A tryptophan presented on a helix is the landmark of this site, with a tyrosine and a proline close by and several basic side chains around it. It belongs to a restriction endonuclease from Oxalobacteraceae, and the sequence shown may be only one domain of it. The binder is a nanobody of 122 residues. Structures and outcomes alike are computed by a model that judges predicted interfaces; nothing here is measured.

Target sequence: MSLKKLRQLRRQAFEKQNHLCYYCKLPMWEQDQQQFARGQGVPARLVKYGRCTAEHLVARKDGGRDLPENIVAACLWCNASRHRGRQHCAPDPTAYKTRVSQLVGQGIWHPVIASKLARALT

Starting binder sequence: QVQLVESGGGLVQPGGSLRLSCAASGFTFPPFPMGWYRQAPGKQRELVARFDILEGIIYADSVKGRFTISGDNAKNTVYLQMNSLKPEDTAVYYCNAETMNDENYRDFIHYWGQGTQVTVSS

Computed backbone of the complex, before any changes:
């Protein structure tokens, strides 16, 4: 599947998910990172972690394909973190979603959340 | 720009204790993995202790029960408490942080401090 088709799948998922990350449910951006940074009160160096990416529920290395049923929209932070650890298979998508929700609820998962908490304490 | 500054190394007798510190800037702990590695002369750099919000705290088998990694989020500082030190613990200890590559989010960049020497001898 071409990069053009993958971007279409990502955009479709992004709209279906109301611009929210599949895992952490935080807002994402596709094009205007400065608008996102201002709107969310996020330092410029952290804004990249909210970028919308195409997330494979079954990772490509595990046989996952570029199909609508395997592609969701996830923020850069959640996508990259799930596929970190070169000696491990990516965590099960459902288990990962549950774990991420717990960490978001504790306010410690996402660099964007951490920056908001630091500002609030000052 | 990420900077890591280690302190607390020194010369200590076997059975003694040391506490290493790593002050970080350019990112916030805890969402980013941080930890300690060490390198003895003529050996490869090896993991000592690592904190990852998803995987928890990981210790090398050789230090379990003797070393403790901890952090102070307000000071953006990570510590390594080293007890019951042995001559084989002699090494340069490096603080490490792991962030995403801006060019390829599947690649992770390791940031290293300058290292602090720990020498255990009578």
């Amino acid at each position: 599947m071409s990069l053009k088709k993958l971007r279409q799948l990502r955009r479709q998922a992004f709209e279906k998910q109301n611009h929210l990350c599949y895992y952490c449910k935080l807002p994402m951006w596709e094009q205007d990172q400065q608008q996102f940074a201002r709107g969310q009160g996020v330092p410029a160096r952290l804004v990249k972690y909210g970028r919308c990416t195409a997330e494979h529920l079954v990772a490509r290395k595990d046989g996952g394909r570029d199909l609508p049923e395997n592609i969701v929209a996830a923020c850069l932070w959640c996508n990259a973190s799930r596929h970190r650890g070169r000696q491990h298979c990516a965590p099960d998508p459902t288990a990962y979603k549950t774990r991420v929700s717990q960490l978001v609820g504790q306010g410690i998962w996402h660099p964007v959340i951490a920056s908001k908490l630091a500002r609030a304490l000052t | 720009q990420v900077q890591l500054v280690e302190s607390g190394g020194g010369l200590v007798q076997p059975g003694g204790s040391l506490r290493l510190s790593c002050a970080a800037s350019g990112f916030t702990f805890p969402p980013f993995p941080m930890g300690w590695y060490r390198q003895a002369p003529g050996k490869q750099r090896e993991l000592v202790a690592r904190f990852d919000i998803l995987e928890g705290i990981i210790y090398a088998d050789s230090v379990k029960g003797r070393f403790t990694i901890s952090g102070d989020n307000a000071k953006n500082t990570v510590y390594l408490q080293m007890n019951s030190l042995k001559p084989e613990d002699t090494a340069v200890y490096y603080c490490n942080a792991e962030t995403m590559n801006d060019e390829n989010y599947r690649d992770f960049i390791h940031y290293w401090g300058q290292g602090t020497q720990v020498t255990v001898s009578s």

Numbering runs sequentially along each chain, so the nanobody numbers follow no antibody scheme. The landmark tryptophan is the target's W77. In the starting model, binder F32 in CDR1 packs against it together with the target's Y49 and P111, and M100 in CDR3 reaches it too. In CDR2, D52 forms a salt bridge with the target's R84, and L54 packs on S81, Y96 and W109. In CDR3, D102 pairs with the target's K48, while F108 covers A80 and R84. This design is the first parent sequence.

Owing to P30H and F32G, the complex is predicted to weaken, and the parent sequence stays. Both changes are in CDR1, where P30 packs on the target's I108 and F32 on Y49, W77 and P111. The model places neither H30 nor G32 with confidence. Glycine has no side chain to replace the phenylalanine ring, which probably contributes, but the pair cannot be separated.

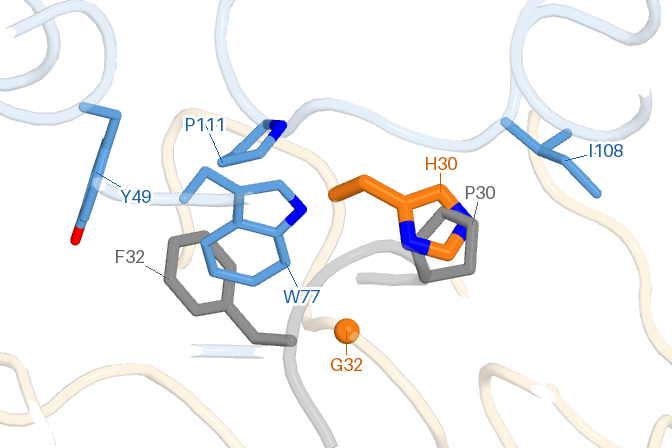
The P30H and F32G changes near target residues Y49, W77, I108 and P111, with old side chains gray, new ones orange and target residues blue. The close-ups each come from a single predicted structure, whose polar contacts are dashed; the description keeps to bonds found in a majority of the models.

The L54Y variant is predicted to be an equivalent binder, so the parent sequence is kept. In CDR2, L54 packs on the target's S81, Y96 and W109. Y54 keeps Y96 and W109, gives up S81 and adds P91 and R99. Meanwhile, the backbone hydrogen bond from binder I53 to R99 disappears. These gains and losses plausibly offset each other.

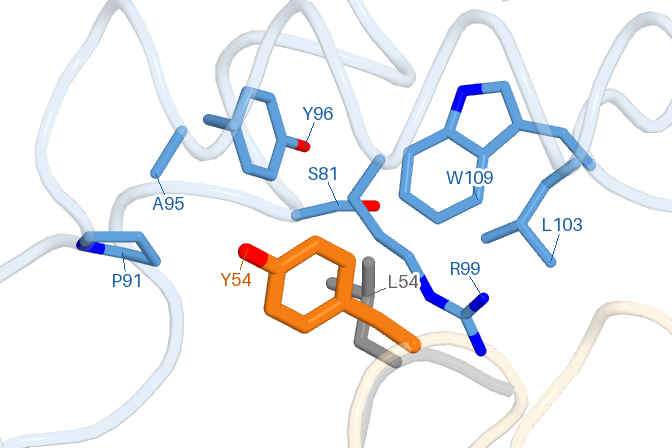
The L54Y change beside target residues S81, P91, A95, Y96, R99, L103 and W109.

Once the F32Y, F51L and F108W variant is adopted, the binder is predicted to bind the target more tightly, and it becomes the new parent sequence. In CDR1, Y32 still packs on the target's W77 and P111 and now hydrogen-bonds to Y49. In CDR3, W108 keeps A80 and R84 and adds W77. Residue 51 in CDR2 has no steady target contact before or after. The larger aromatic surface at 108 and the added polar group at 32 may both help, but the three changes are not tested apart.

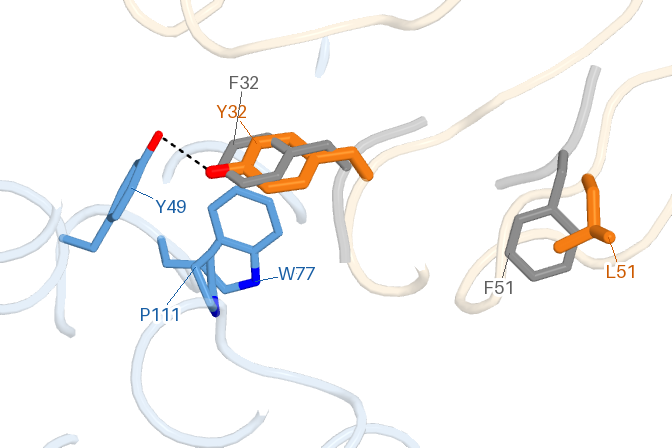
The F32Y and F51L changes near target residues Y49, W77 and P111.

Owing to L54A and W108N, the complex is predicted to weaken severely, and the change is not carried forward. L54 packs on the target's Y96 and W109, and W108 on W77, A80 and R84. Neither A54 nor N108 is placed confidently. Both replacements are smaller, so a loss of buried surface is the likely reason, with the share of each unknown.

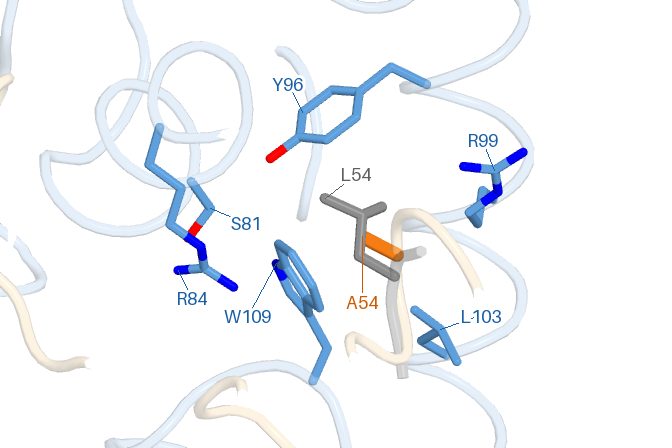
The L54A change beside target residues S81, R84, Y96, R99, L103 and W109.

The P33A variant is predicted to be an improved binder and becomes the parent sequence. P33 in CDR1 packs on the target's R84, whereas A33 has no steady contact, so the direct exchange is a loss. The whole pose shifts, however: Y32 now reaches S81 and R84, and F29 reaches P111, while P30 and P31 lose contacts. The smaller side chain may make room for this arrangement, although the contacts do not settle the matter.

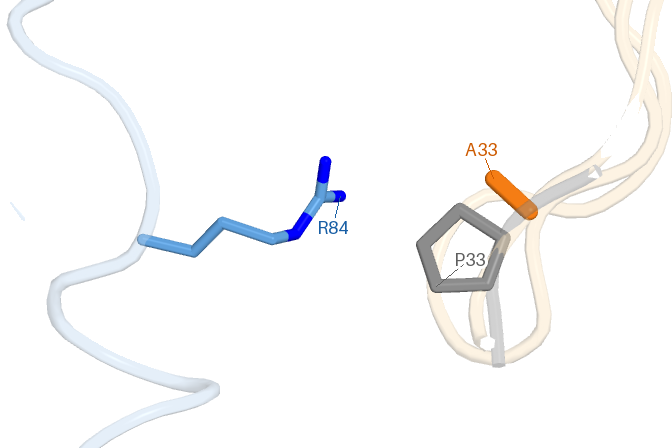
The P33A change near target residue R84.

Once the D102E and R106G variant is adopted, the binder is predicted to bind the target more loosely, so the parent sequence stays. Both positions are in CDR3. D102 packs on the target's K48 and forms a salt bridge with it; E102 keeps the packing but not the salt bridge. R106 has only marginal contact with H83 and R86, and G106 little more than a touch on A80. The lost charge pairing is a plausible cause, but the glycine may matter as well.

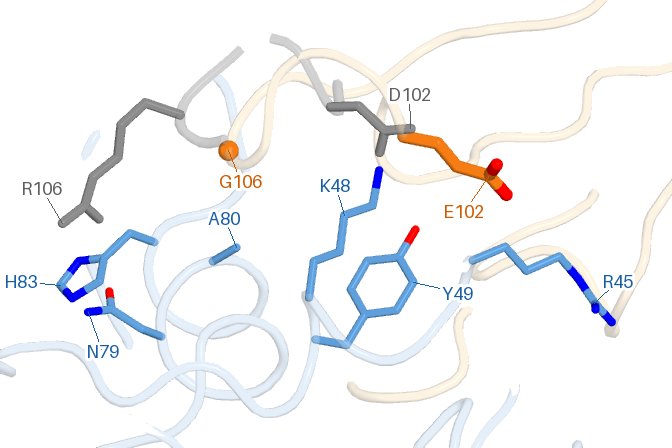
The D102E and R106G changes near target residues R45, K48, Y49, N79, A80 and H83.

Owing to P31I and L54Y, the complex is predicted to strengthen, and both changes enter the parent sequence. Residue 31 in CDR1 makes no steady target contact as proline or as isoleucine. In CDR2, Y54 keeps the packing on the target's Y96 and W109 and the backbone hydrogen bond to R99, and also packs on R99. Neighboring P30 gains Y49, W77 and P111, while F29 loses P111. The broader aromatic side chain at 54 probably helps, though P31I is not excluded as a contributor.

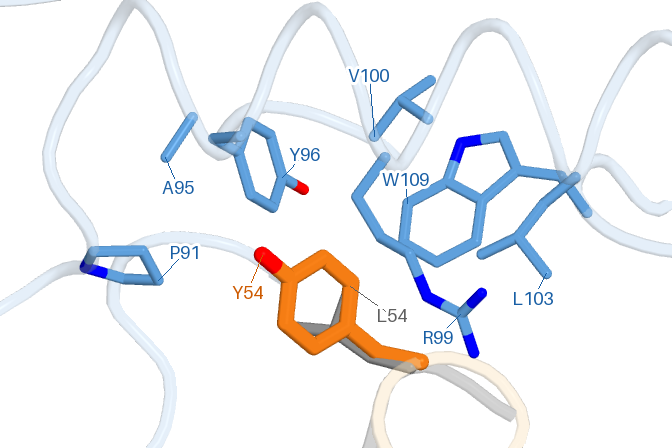
The L54Y change beside target residues P91, A95, Y96, R99, V100, L103 and W109.

The Y54A and G56V variant is predicted to be a severely impaired binder, and the parent sequence is retained. Y54 packs on the target's Y96, R99 and W109 and has a backbone hydrogen bond to R99. G56, also in CDR2, only grazes R99. Neither new residue has a confident placement. Losing the tyrosine ring is the likelier cause, given how little G56 contributes, but valine's effect is not isolated.

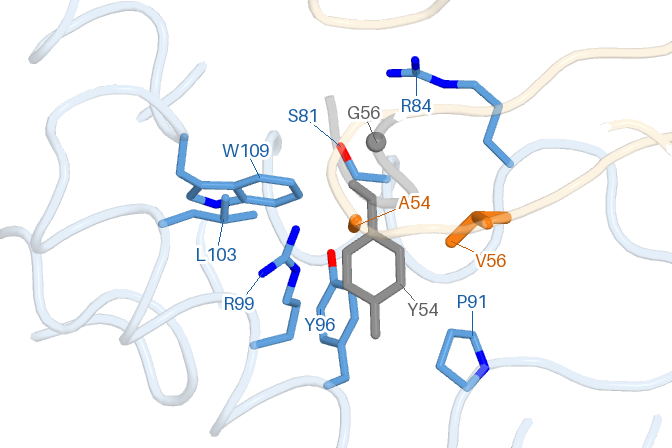
The Y54A and G56V changes near target residues S81, R84, P91, Y96, R99, L103 and W109.

Once the D102E and E103D variant is adopted, the binder is predicted to bind the target as before, and the parent sequence stays. D102 has a salt bridge with the target's K48. E102 preserves it, packs on K48 and L76, and hydrogen-bonds to Y49. Residue 103 has no steady target contact in either form. A backbone hydrogen bond between R106 and the target's G85 is lost, which may cancel the gains.

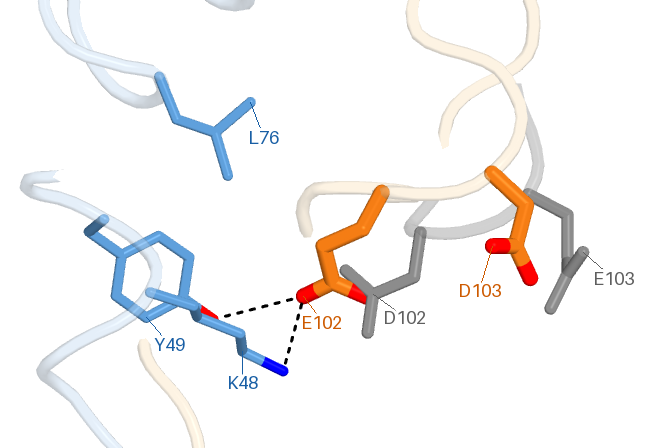
The D102E and E103D changes near target residues K48, Y49 and L76.

Owing to Y54W and W108Q, the complex is predicted to weaken severely, and neither change is kept. W54 still packs on the target's Y96, R99 and W109 and adds P91, but the backbone hydrogen bond to R99 goes. Q108 retains R84 and gains a hydrogen bond to the backbone of G85, yet loses A80 and S81. The pose shifts. Replacing an aromatic side chain with a polar one at 108 may be costly, but the two changes remain entangled.

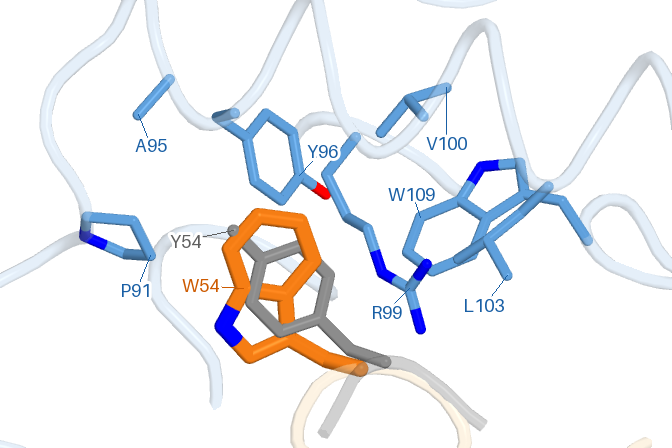
The Y54W change beside target residues P91, A95, Y96, R99, V100, L103 and W109.

The D102E variant is predicted to be an equivalent binder, and the parent sequence is unchanged. Tested alone in CDR3, E102 keeps the salt bridge with the target's K48 and adds packing on K48 and L76. Both side chains carry a negative charge, which probably explains why they are interchangeable here.

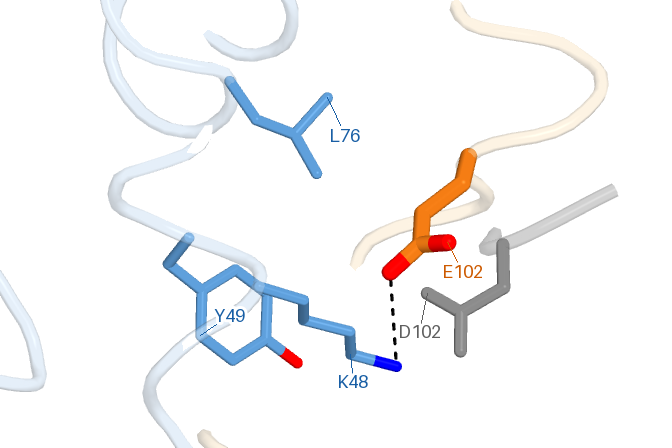
The D102E change near target residues K48, Y49 and L76.

Once the P30M, R50Q and Y54E variant is adopted, the binder is predicted to bind the target far more loosely, so the parent sequence stays. M30 keeps P111 and gains a backbone hydrogen bond to Y49, but loses packing on Y49 and W77. Q50 removes a positive charge that sits near the target's R84, without making a steady contact. E54 keeps its backbone hydrogen bond to R99 and packing on W109, but not the packing on Y96 and R99. The pose shifts, and D107 loses its salt bridge with R86. The missing aromatic ring at 54 is a plausible factor among three changes.

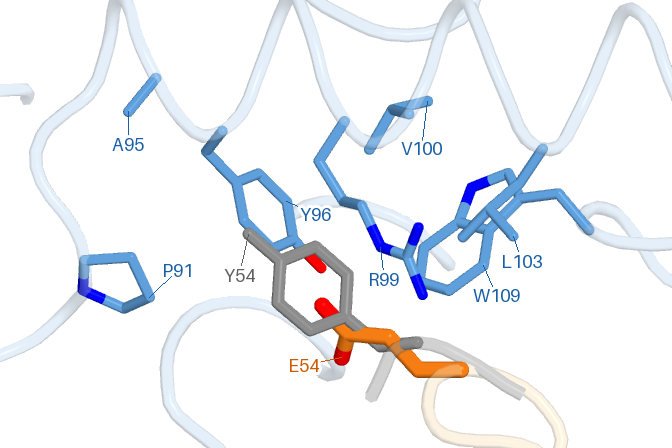
The Y54E change beside target residues P91, A95, Y96, R99, V100, L103 and W109.

Owing to E103D, the complex is predicted to stay intact as before, and the parent sequence is retained. This CDR3 residue has no steady target contact as glutamate or as aspartate. With the charge also conserved, little reason for a difference is apparent.

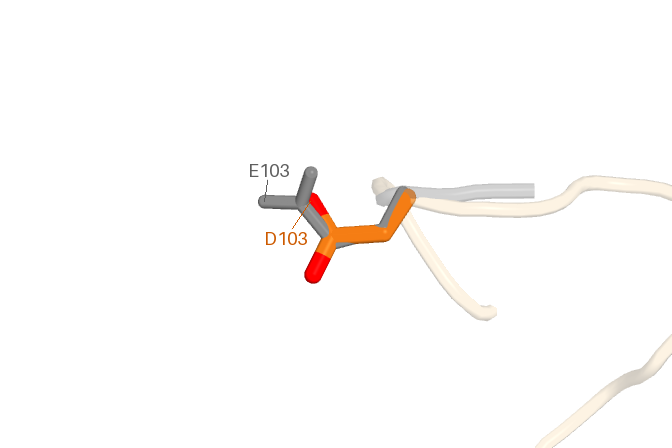
The E103D change, with no target residue close enough to be drawn.

The T28Y, G56L and E98D variant is predicted to be a severely impaired binder and is not carried forward. T28 in CDR1 only grazes the target's R45, and G56 in CDR2 only grazes R99. E98 in CDR3 does more, packing on R84 and forming a salt bridge with it. None of the three replacements is placed confidently. Aspartate keeps the charge but is shorter, which may disturb the pairing; the bulkier residues at 28 and 56 could equally be responsible.

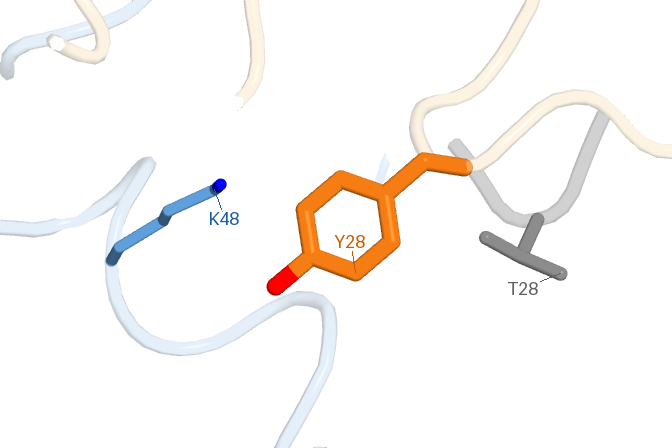
The T28Y change laid onto the earlier design's pose, near target residue K48.

Once the P30S, Y105W and R106L variant is adopted, the binder is predicted to bind the target more loosely, and the parent sequence stays. S30 keeps W77 and P111 but loses Y49. W105 keeps the target's L76 and A80 and adds N79, while L106 retains both the packing on H83 and the backbone hydrogen bond with G85. Y32 loses S81. The contact losses are small and do not single out a cause.

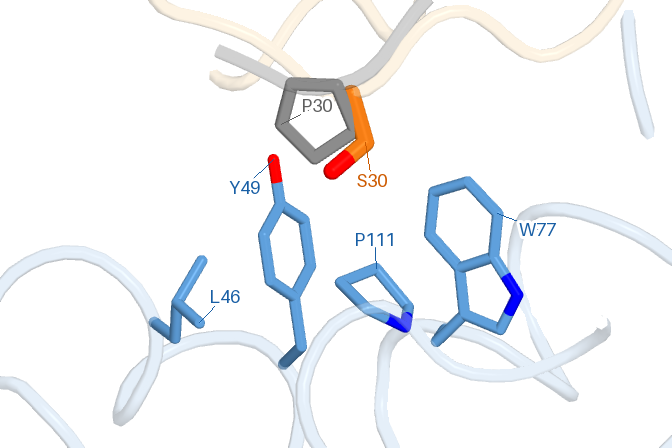
The P30S change near target residues L46, Y49, W77 and P111.

Owing to P30F and Y54E, the complex is predicted to weaken severely, and the parent sequence is kept. F30 retains Y49, W77 and P111, adds A114 and gains a backbone hydrogen bond to Y49. E54 keeps the backbone hydrogen bond to R99 and packing on W109, but loses Y96 and the packing on R99. The pose shifts, and W108 and Y32 both lose S81. The lost aromatic packing at 54 is the more visible deficit, though F30 may drive the shift.

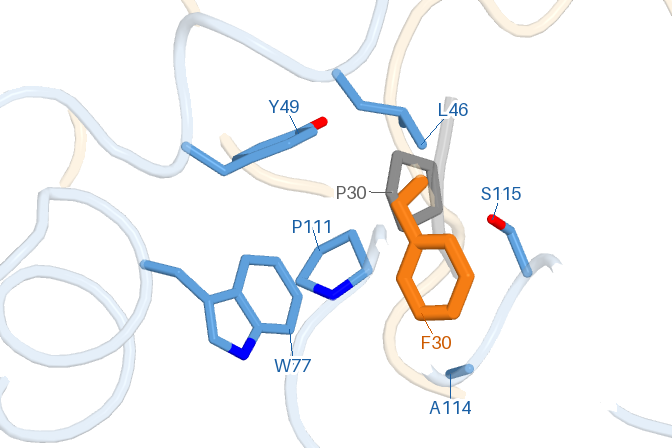
The P30F change near target residues L46, Y49, W77, P111, A114 and S115.

The Y105F variant is predicted to be an equivalent binder, and the parent sequence stands. In CDR3, both Y105 and F105 pack on the target's L76 and A80. The change removes only a hydroxyl group, so the aromatic ring probably supplies what matters here.

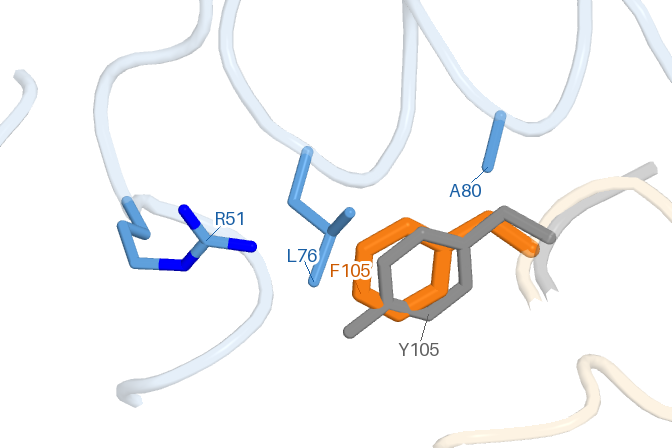
The Y105F change near target residues R51, L76 and A80.

The best design overall is therefore the parent sequence carrying P31I, F32Y, P33A, F51L, L54Y and F108W, and it is predicted to bind far more tightly than the starting binder.

Final binder sequence: QVQLVESGGGLVQPGGSLRLSCAASGFTFPIYAMGWYRQAPGKQRELVARLDIYEGIIYADSVKGRFTISGDNAKNTVYLQMNSLKPEDTAVYYCNAETMNDENYRDWIHYWGQGTQVTVSS

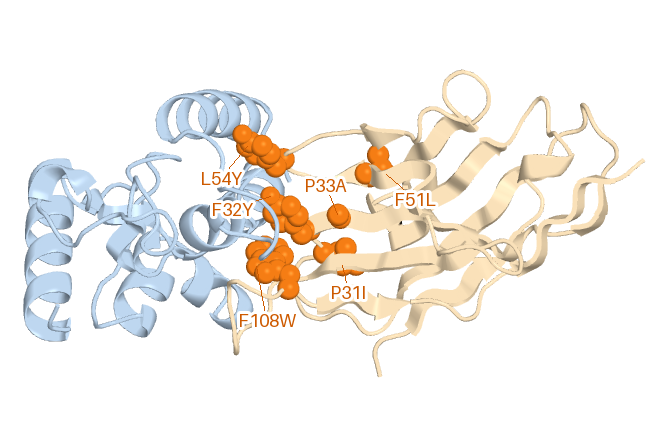
The whole final complex, with the target pale blue, the binder pale orange and the side chains that differ from the start shown as orange spheres.

The predictions favor a binder that covers the target's nonpolar and aromatic surface and answers its basic residues with acids. Position 54 carries much of the interface: tyrosine packs on Y96, R99 and W109, while every variant with alanine or glutamate there fares far worse. Tryptophan also fails, but only alongside W108Q. At 108 a large aromatic side chain appears best, since both polar replacements accompany severe losses, though never alone. Position 32 suits tyrosine, which in the final model packs on W77, S81 and R84. At 105 an aromatic ring suffices, with or without its hydroxyl.

For charge, an acid at 102 serves K48, and aspartate and glutamate perform alike when tested alone. E98 and D52 pair with R84, and D107 with R86, so these acids are worth keeping, although E98D is tested only in company. Alanine at 33 is favored over proline despite making no steady contact. Proline at 30 is the safest choice so far: histidine, methionine, serine and phenylalanine all appear in weaker variants, none of them alone. Changes at 106 carry the same doubt. What the predictions advise against most clearly is trading the aromatic side chain at 54 for a small or acidic one.